A binder for this site on a 4Fe-4S ferredoxin-type domain-containing protein from Bacillota faces a mixed surface. Alanine, valine, leucine and cysteine lie close to charged side chains and exposed backbone, so covering the nonpolar groups risks depriving the polar ones of water.

The target sequence is: MSHVICDKERCTGCLACVVACLEEHHEVLGDAPLSPRIHEKRTSPRTGMVCYTTRSCLHCADAPCLSACPAGALVRDELGFVLPVRENCVGCRRCAQACPHGVPRFDGEGKLVKCDGCADRVARGLEPACVRVCAAGALRLSD

The starting design, a 63-residue minibinder, is: SILRRHKREIKLPLKLIAKAKILTPEQIEEIKREIDNAKTIEEIKKVARNNAEYFYKLSKYFQ

Structure prediction before any mutation:
């Protein structure tokens, strides 16, 4: 099954994946572009250790976001990826309310921004853009 | 080569850090020199980790 996993033990926090995802899929979002790939910094309250990770949509089999969308702005493809359809998005944010992982975000136009699994690349036998650029080997597309 | 490709790819966020003025041009060139002088992927990863706070500041433009 297919979504991108980040091994936080390997991740260096360099953001190459975040930038690559933005460049691969993204029209200009005005002055502050919003990448589908989410960068996180975690500090252990117990040890003070700082770890970095990135994450994106899990393309869940039950896909609560897909069930919640009233406008056809989310569709599942043949590979199981949940794809945003920007032209159909009405900005209601129901997908974000339904997602238990906090994945859907909305740009300055109020439109959904979400990872599409790099479905076009995967269909052609290529790695997702984020996986391809990760020098640390922290990212992989799960089975 | 795989090493040369990763050097190029890890430099991509540095261009954006420079445009956002998170670091001075002199600081950026020093980081680029460290990347260019790296002889292994592990050395590249160390440069990334040592500068992770600046990459984190950049992430606010994509979040």
């Amino acid at each position: 099954m297919s979504h991108v996993i980040c091994d936080k033990e390997r991740c260096t926090g360099c953001l190459a994946c975040v930038v690559a995802c933005l460049e691969e899929h993204h029209e200009v979002l005005g002055d502050a572009p919003l990448s589908p790939r989410i960068h996180e910094k975690r500090t252990s309250p117990r040890t003070g250790m700082v770890c970095y990770t990135t994450r994106s949509c899990l393309h869940c089999a039950d896909a609560p976001c897909l069930s919640a969308c009233p406008a056809g702005a989310l569709v599942r493809d043949e590979l199981g990826f949940v794809l945003p359809v920007r032209e159909n998005c009405v900005g209601c944010r129901r997908c974000a309310q339904a997602c238990p992982h906090g994945v859907p975000r909305f740009d300055g136009e109020g439109k959904l921004v979400k990872c599409d699994g790099c479905a076009d690349r995967v269909a052609r036998g290529l790695e997702p853009a984020c996986v391809r650029v990760c020098a640390a080997g922290a990212l992989r597309l799960s089975d | 080569s795989i090493l040369r490709r990763h050097k190029r790819e890890i430099k991509l966020p540095l261009k954006l850090i420079a445009k956002a003025k998170i670091l001075t041009p002199e600081q950026i060139e020093e980081i680029k020199r460290e990347i260019d002088n790296a002889k292994t992927i592990e050395e590249i990863k160390k440069v990334a980790r040592n500068n992770a706070e600046y990459f984190y500041k950049l992430s606010k433009y994509f979040q």

All structures here are computed, and every effect on binding is estimated from the modelled interface rather than measured. The binder's helix 1 lies against target residues including Val19, Arg132 and Val133, while helix 3 runs from the target's Thr12 past Leu15 and Tyr52 to Pro33. Each design is made from the best so far, called the working design, and compared with it.

The first design changes Phe55 to Asp in the binder's helix 3, and is predicted to be severely damaging. The phenylalanine ring rests on the target's Gly13, Cys14 and Leu15. With aspartate, the complex cannot be modelled reliably, so the new contacts are unknown. Burying a charge against this nonpolar patch is a likely cost.

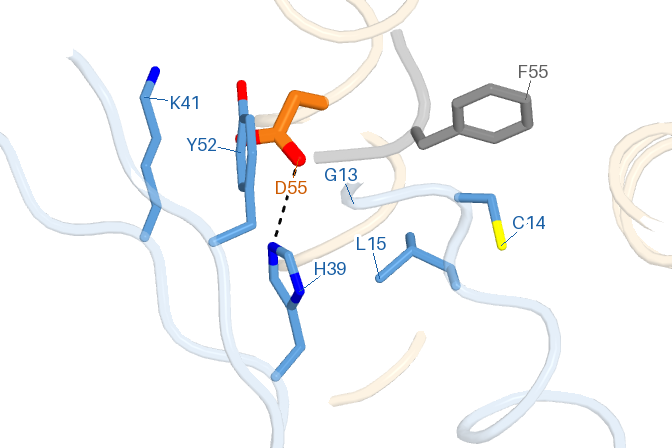
Binder Phe55 to Asp, with the old side chain gray, the new one orange, and target residues including Gly13, Cys14 and Leu15 blue. The close-ups each come from a single predicted structure, whose polar contacts are dashed; the discussion ignores those that don't recur across predictions.

Lys45 to Leu, earlier in the same helix, is predicted to be highly advantageous. Lysine lies against the target's Thr12 and Ala136; leucine keeps both and adds Ala135. It probably suits these methyl-bearing neighbours because it covers them without bringing a charge along. Although the binder's Arg49 and Gln63 lose hydrogen bonds to the target, this becomes the working design.

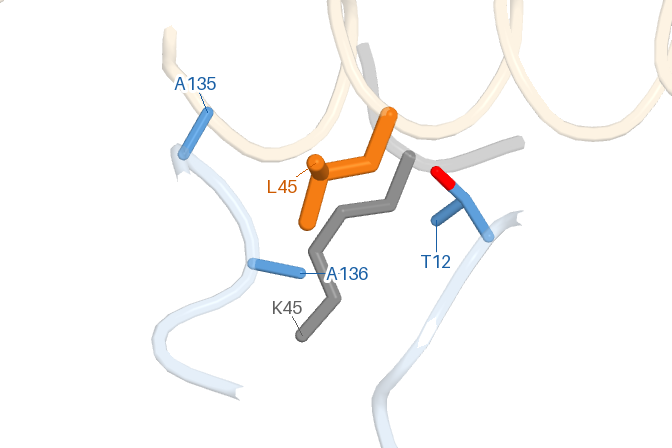
Binder Lys45 to Leu, beside target Thr12, Ala135 and Ala136.

Changing that Leu45 to Phe is expected to be very damaging. The ring touches the same target residues, Thr12, Ala135 and Ala136, and the binder's Arg49 gains a hydrogen bond to the backbone of target Cys11. The contacts do not explain the loss, though a broad, flat ring may fit less comfortably than leucine.

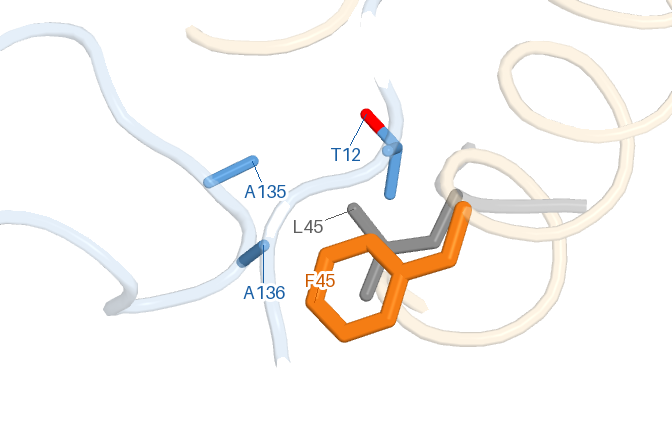
Binder Leu45 to Phe, with target Thr12, Ala135 and Ala136.

The binder mutation Phe55 to Trp is predicted to be damaging. Tryptophan preserves the packing against the target's Cys14 and Leu15 and adds a hydrogen bond to the Cys14 backbone. Its bulk may outweigh that addition, since an interface hydrogen bond often merely replaces one made with water.

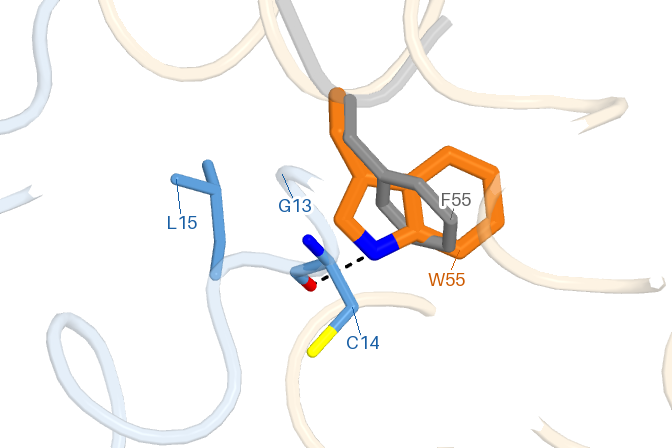
Binder Phe55 to Trp, near target Gly13, Cys14 and Leu15.

At the end of the binder's helix 3, Phe62 to His is computed to be damaging. Phenylalanine sits against the target's Val18 and Pro33, whereas histidine only grazes Pro33, Leu34 and Ser35. The smaller, more polar ring seems less able to cover this hydrophobic surface.

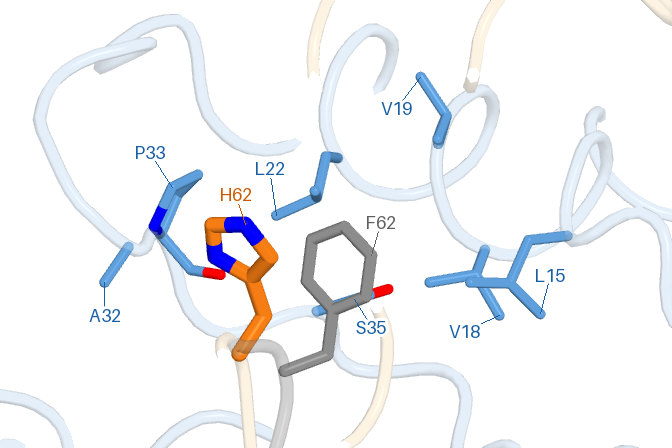
Binder Phe62 to His, among target residues including Val18, Pro33 and Ser35.

For Ile41 to Phe, toward the other end of that helix, the predicted effect is strongly damaging. Isoleucine contacts the target's Ala135, but phenylalanine finds no consistent partner. A larger side chain need not bury more surface, and this one may have to turn away to find room.

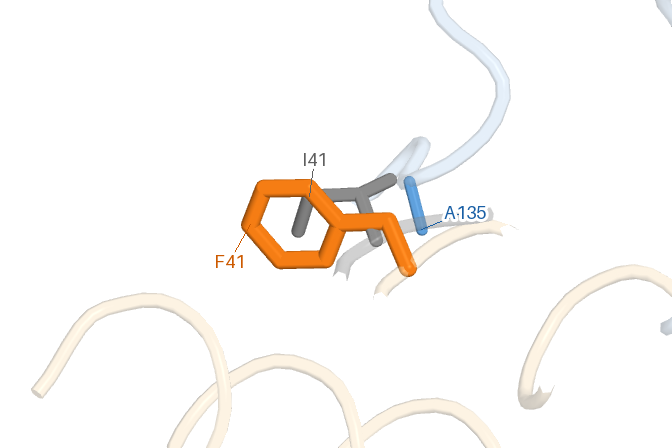
Binder Ile41 to Phe, shown with target Ala135.

The next design combines Arg5 to Asp in the binder's helix 1 with Phe55 to Ile, and is predicted to be severely damaging. Arg5 leans on the target's Arg132 despite their shared positive charge; aspartate removes that repulsion but makes no lasting contact. Ile55 still touches the target's Cys14 and Leu15. Elsewhere, binder Ala48 gains contact with target Cys14, while binder Leu16 loses target Val19. Neither mutation is tested alone, so the blame cannot be divided.

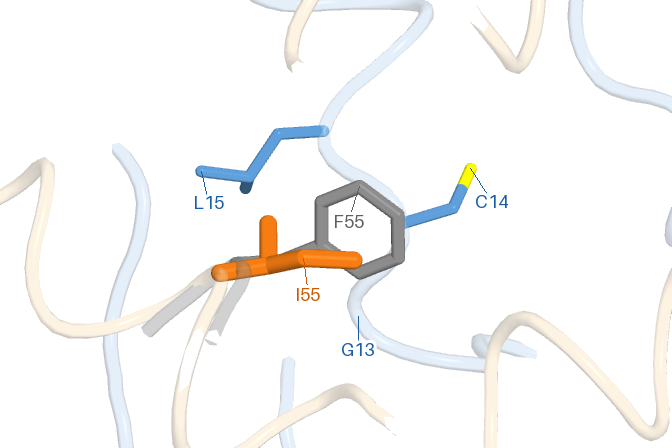
Binder Phe55 to Ile, alongside target Gly13, Cys14 and Leu15.

Mutating the binder's Leu45 to Gln is expected to be highly damaging. Glutamine retains the target's Thr12 and Ala136, but exchanges packing against Ala135 for a hydrogen bond to its backbone. Together with lysine and phenylalanine, this suggests that the position needs both nonpolar character and a suitable shape.

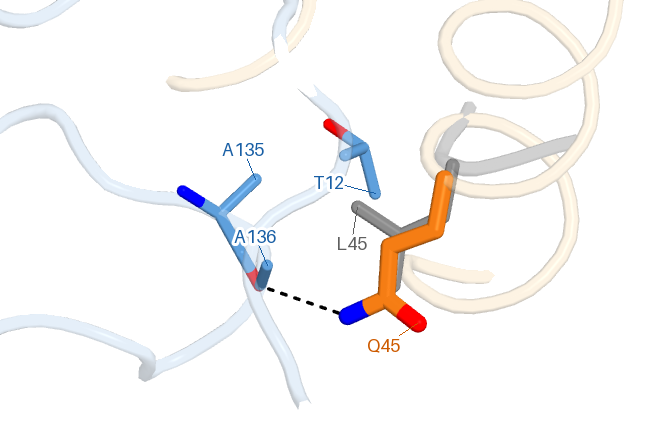
Binder Leu45 to Gln, next to target Thr12, Ala135 and Ala136.

Ala52 to Phe, midway along the binder's helix 3, is very damaging in the prediction. Alanine's methyl group meets the target's Tyr52, while the mutant yields no trustworthy arrangement of the two proteins. One inference is that the helix passes too close to the target to admit a ring.

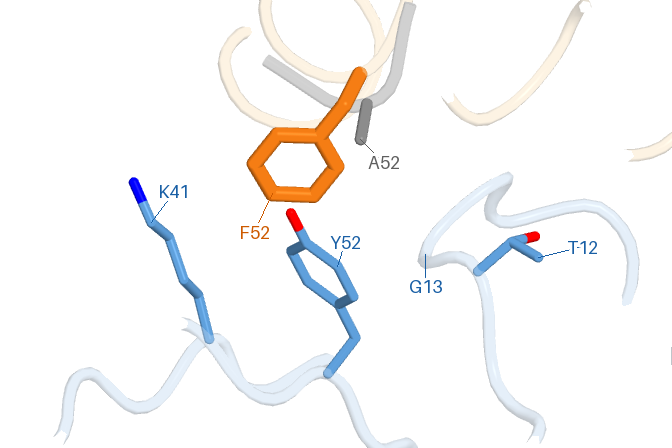
Binder Ala52 to Phe, with target Thr12, Gly13, Lys41 and Tyr52.

In the binder's helix 1, Glu9 to Lys is predicted to be damaging. Glutamate forms a salt bridge with the target's Arg132 and touches Val133. Lysine keeps Val133 and hydrogen bonds to the Arg132 backbone, which apparently does not compensate for replacing a complementary charge with a like one.

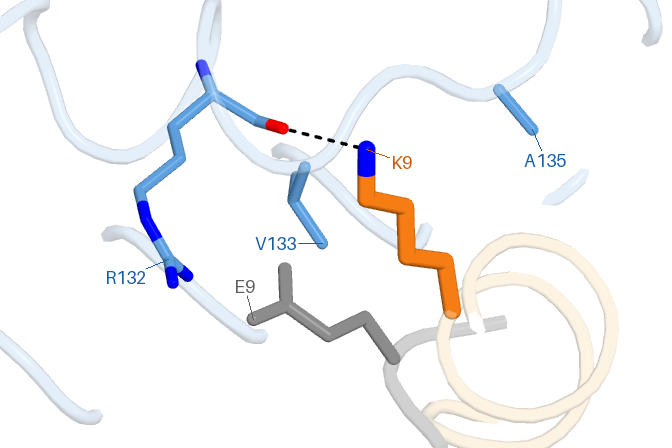
Binder Glu9 to Lys, near target Arg132, Val133 and Ala135.

A design carrying Ala48 to Pro in helix 3 is modelled as damaging. Alanine only brushes the target's Thr12 and Cys14, and proline settles against both. However, the binder's Arg49, Ala52 and Tyr56 lose their packing with the target's Thr12, Tyr52 and His39, respectively. Proline lacks the amide hydrogen that a helix uses, so distortion may explain these losses, even though binder Phe62 gains a backbone hydrogen bond with target Ser35.

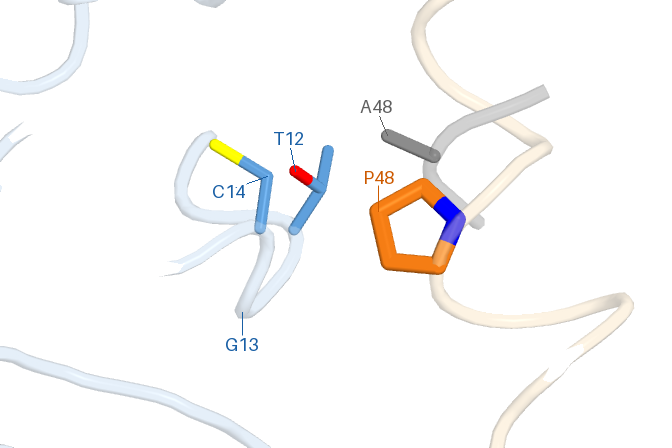
Binder Ala48 to Pro, beside target Thr12, Gly13 and Cys14.

The binder's Phe62 to Arg mutation is predicted to be strongly damaging. Arginine holds on to the target's Pro33 but gives up Val18. As with histidine, a more polar side chain appears to be a poor substitute for the phenyl ring, and a full charge may add to the cost.

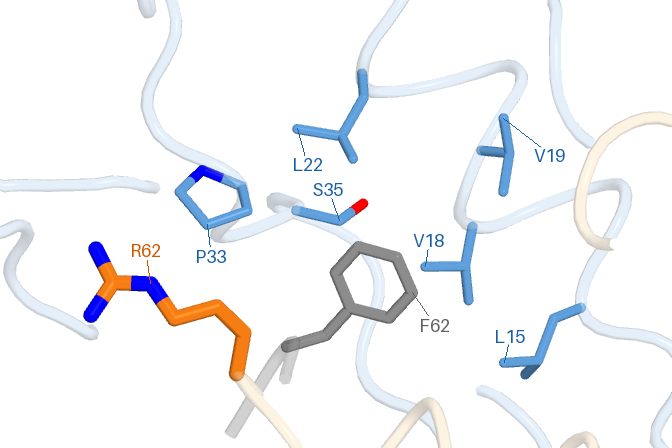
Binder Phe62 to Arg, with target residues including Val18, Val19, Leu22 and Pro33.

Changing the binder's Glu9 to Tyr is predicted to be advantageous. The salt bridge with the target's Arg132 gives way to packing against that residue, and contact with Val133 remains. An aromatic ring can lie along arginine and cover valine without the positive charge that lysine brings. The binder's Arg5 also no longer holds its charge near target Arg132, which may help. The working design now carries Tyr9 and Leu45.

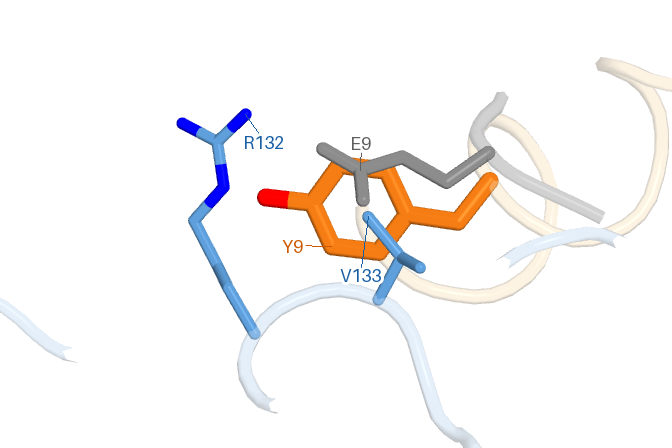
Binder Glu9 to Tyr, alongside target Arg132 and Val133.

Tyr56 to Ile, in the binder's helix 3, is computed to be severely damaging. Both side chains touch the target's His39, Lys41 and Tyr52, so the contacts leave the result unexplained. Isoleucine may be unable to match the broad face that tyrosine presents to two rings and a lysine chain.

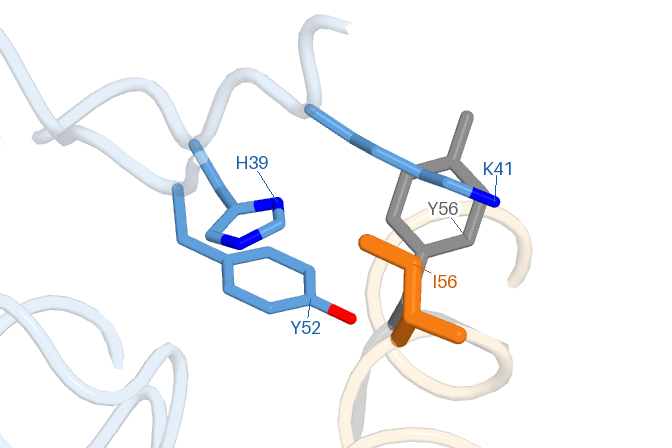
Binder Tyr56 to Ile, among target His39, Lys41 and Tyr52.

With Tyr9 now in the binder, Leu45 to Phe is tried again and is predicted to be very damaging. The target's Thr12, Ala135 and Ala136 remain its partners. This time binder Phe55 gains contact with target Leu15, while binder Ile41 loses target Ala135. The same outcome in two backgrounds strengthens the inference that the ring fits poorly.

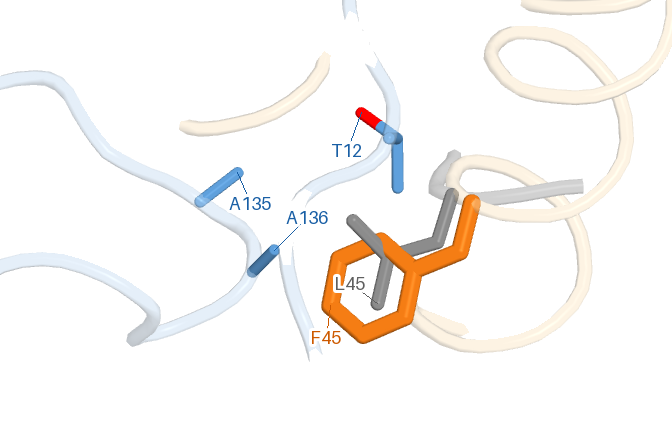
Binder Leu45 to Phe, shown with target Thr12, Ala135 and Ala136.

Pairing Pro13 to Gly with Lys19 to Thr, both in the binder's helix 1, is predicted to be advantageous. Proline rests on the target's Leu15, Ala16 and Val19, whereas glycine scarcely reaches Val19. Neither side chain at binder position 19 has a regular target partner. Elsewhere, binder Ile2 gains contact with target Val133 and Ala135, and binder Arg5 hydrogen bonds to the backbone of target Arg132. The binder's Tyr9 and Leu16 lose the target's Arg132 and Val19, respectively. Removing proline may let the helix reseat, but neither mutation can be credited alone. Both are carried forward.

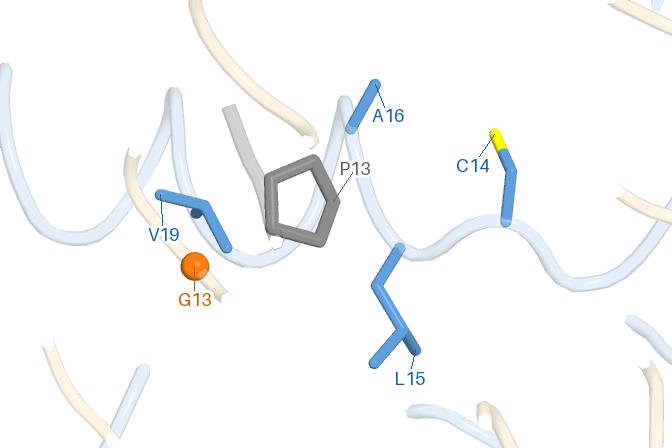
Binder Pro13 to Gly, near target Cys14, Leu15, Ala16 and Val19.

The best design overall combines Glu9 to Tyr, Pro13 to Gly, Lys19 to Thr and Lys45 to Leu, a set predicted to be highly advantageous relative to the start.

Its sequence is: SILRRHKRYIKLGLKLIATAKILTPEQIEEIKREIDNAKTIEEILKVARNNAEYFYKLSKYFQ

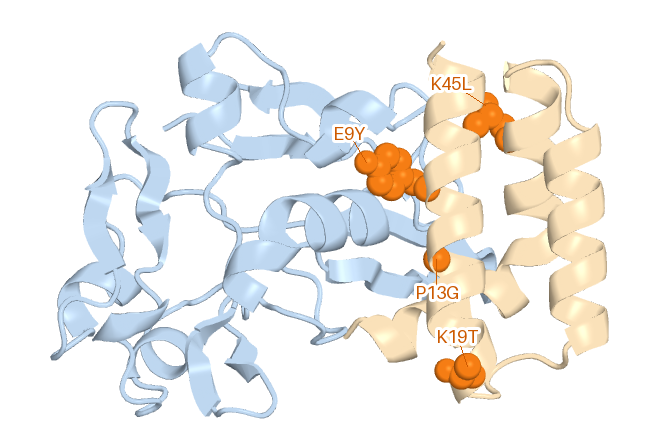
The whole final complex, with the target pale blue, the binder pale orange, and side chains that differ from the start as orange spheres.

The predictions favor a binder whose helix 3 presents closely fitted, largely nonpolar side chains. Leucine at 45 and isoleucine at 41 suit the surface around the target's Ala135. Phenylalanine at 55 covers the target's Cys14 and Leu15, and tyrosine at 56 meets its His39, Lys41 and Tyr52. In the confidently modelled final complex, phenylalanine at 62 lies on the target's Val18, Val19 and Leu22. Between these anchors, alanine is preferred to proline at binder position 48 and to phenylalanine at 52.

On helix 1, the predictions favor tyrosine at 9, which ends up against the target's Ala16, Val19, Ala20 and Val133 and hydrogen bonds to its Glu23. Glycine at binder position 13 and threonine at 19 are supported only as a pair. The changes to avoid, by these predictions, are charged or polar replacements at binder positions 45, 55 and 62, lysine at 9, and extra aromatic bulk at 41, 45, 52 and 55, even where a substitution offers a new hydrogen bond.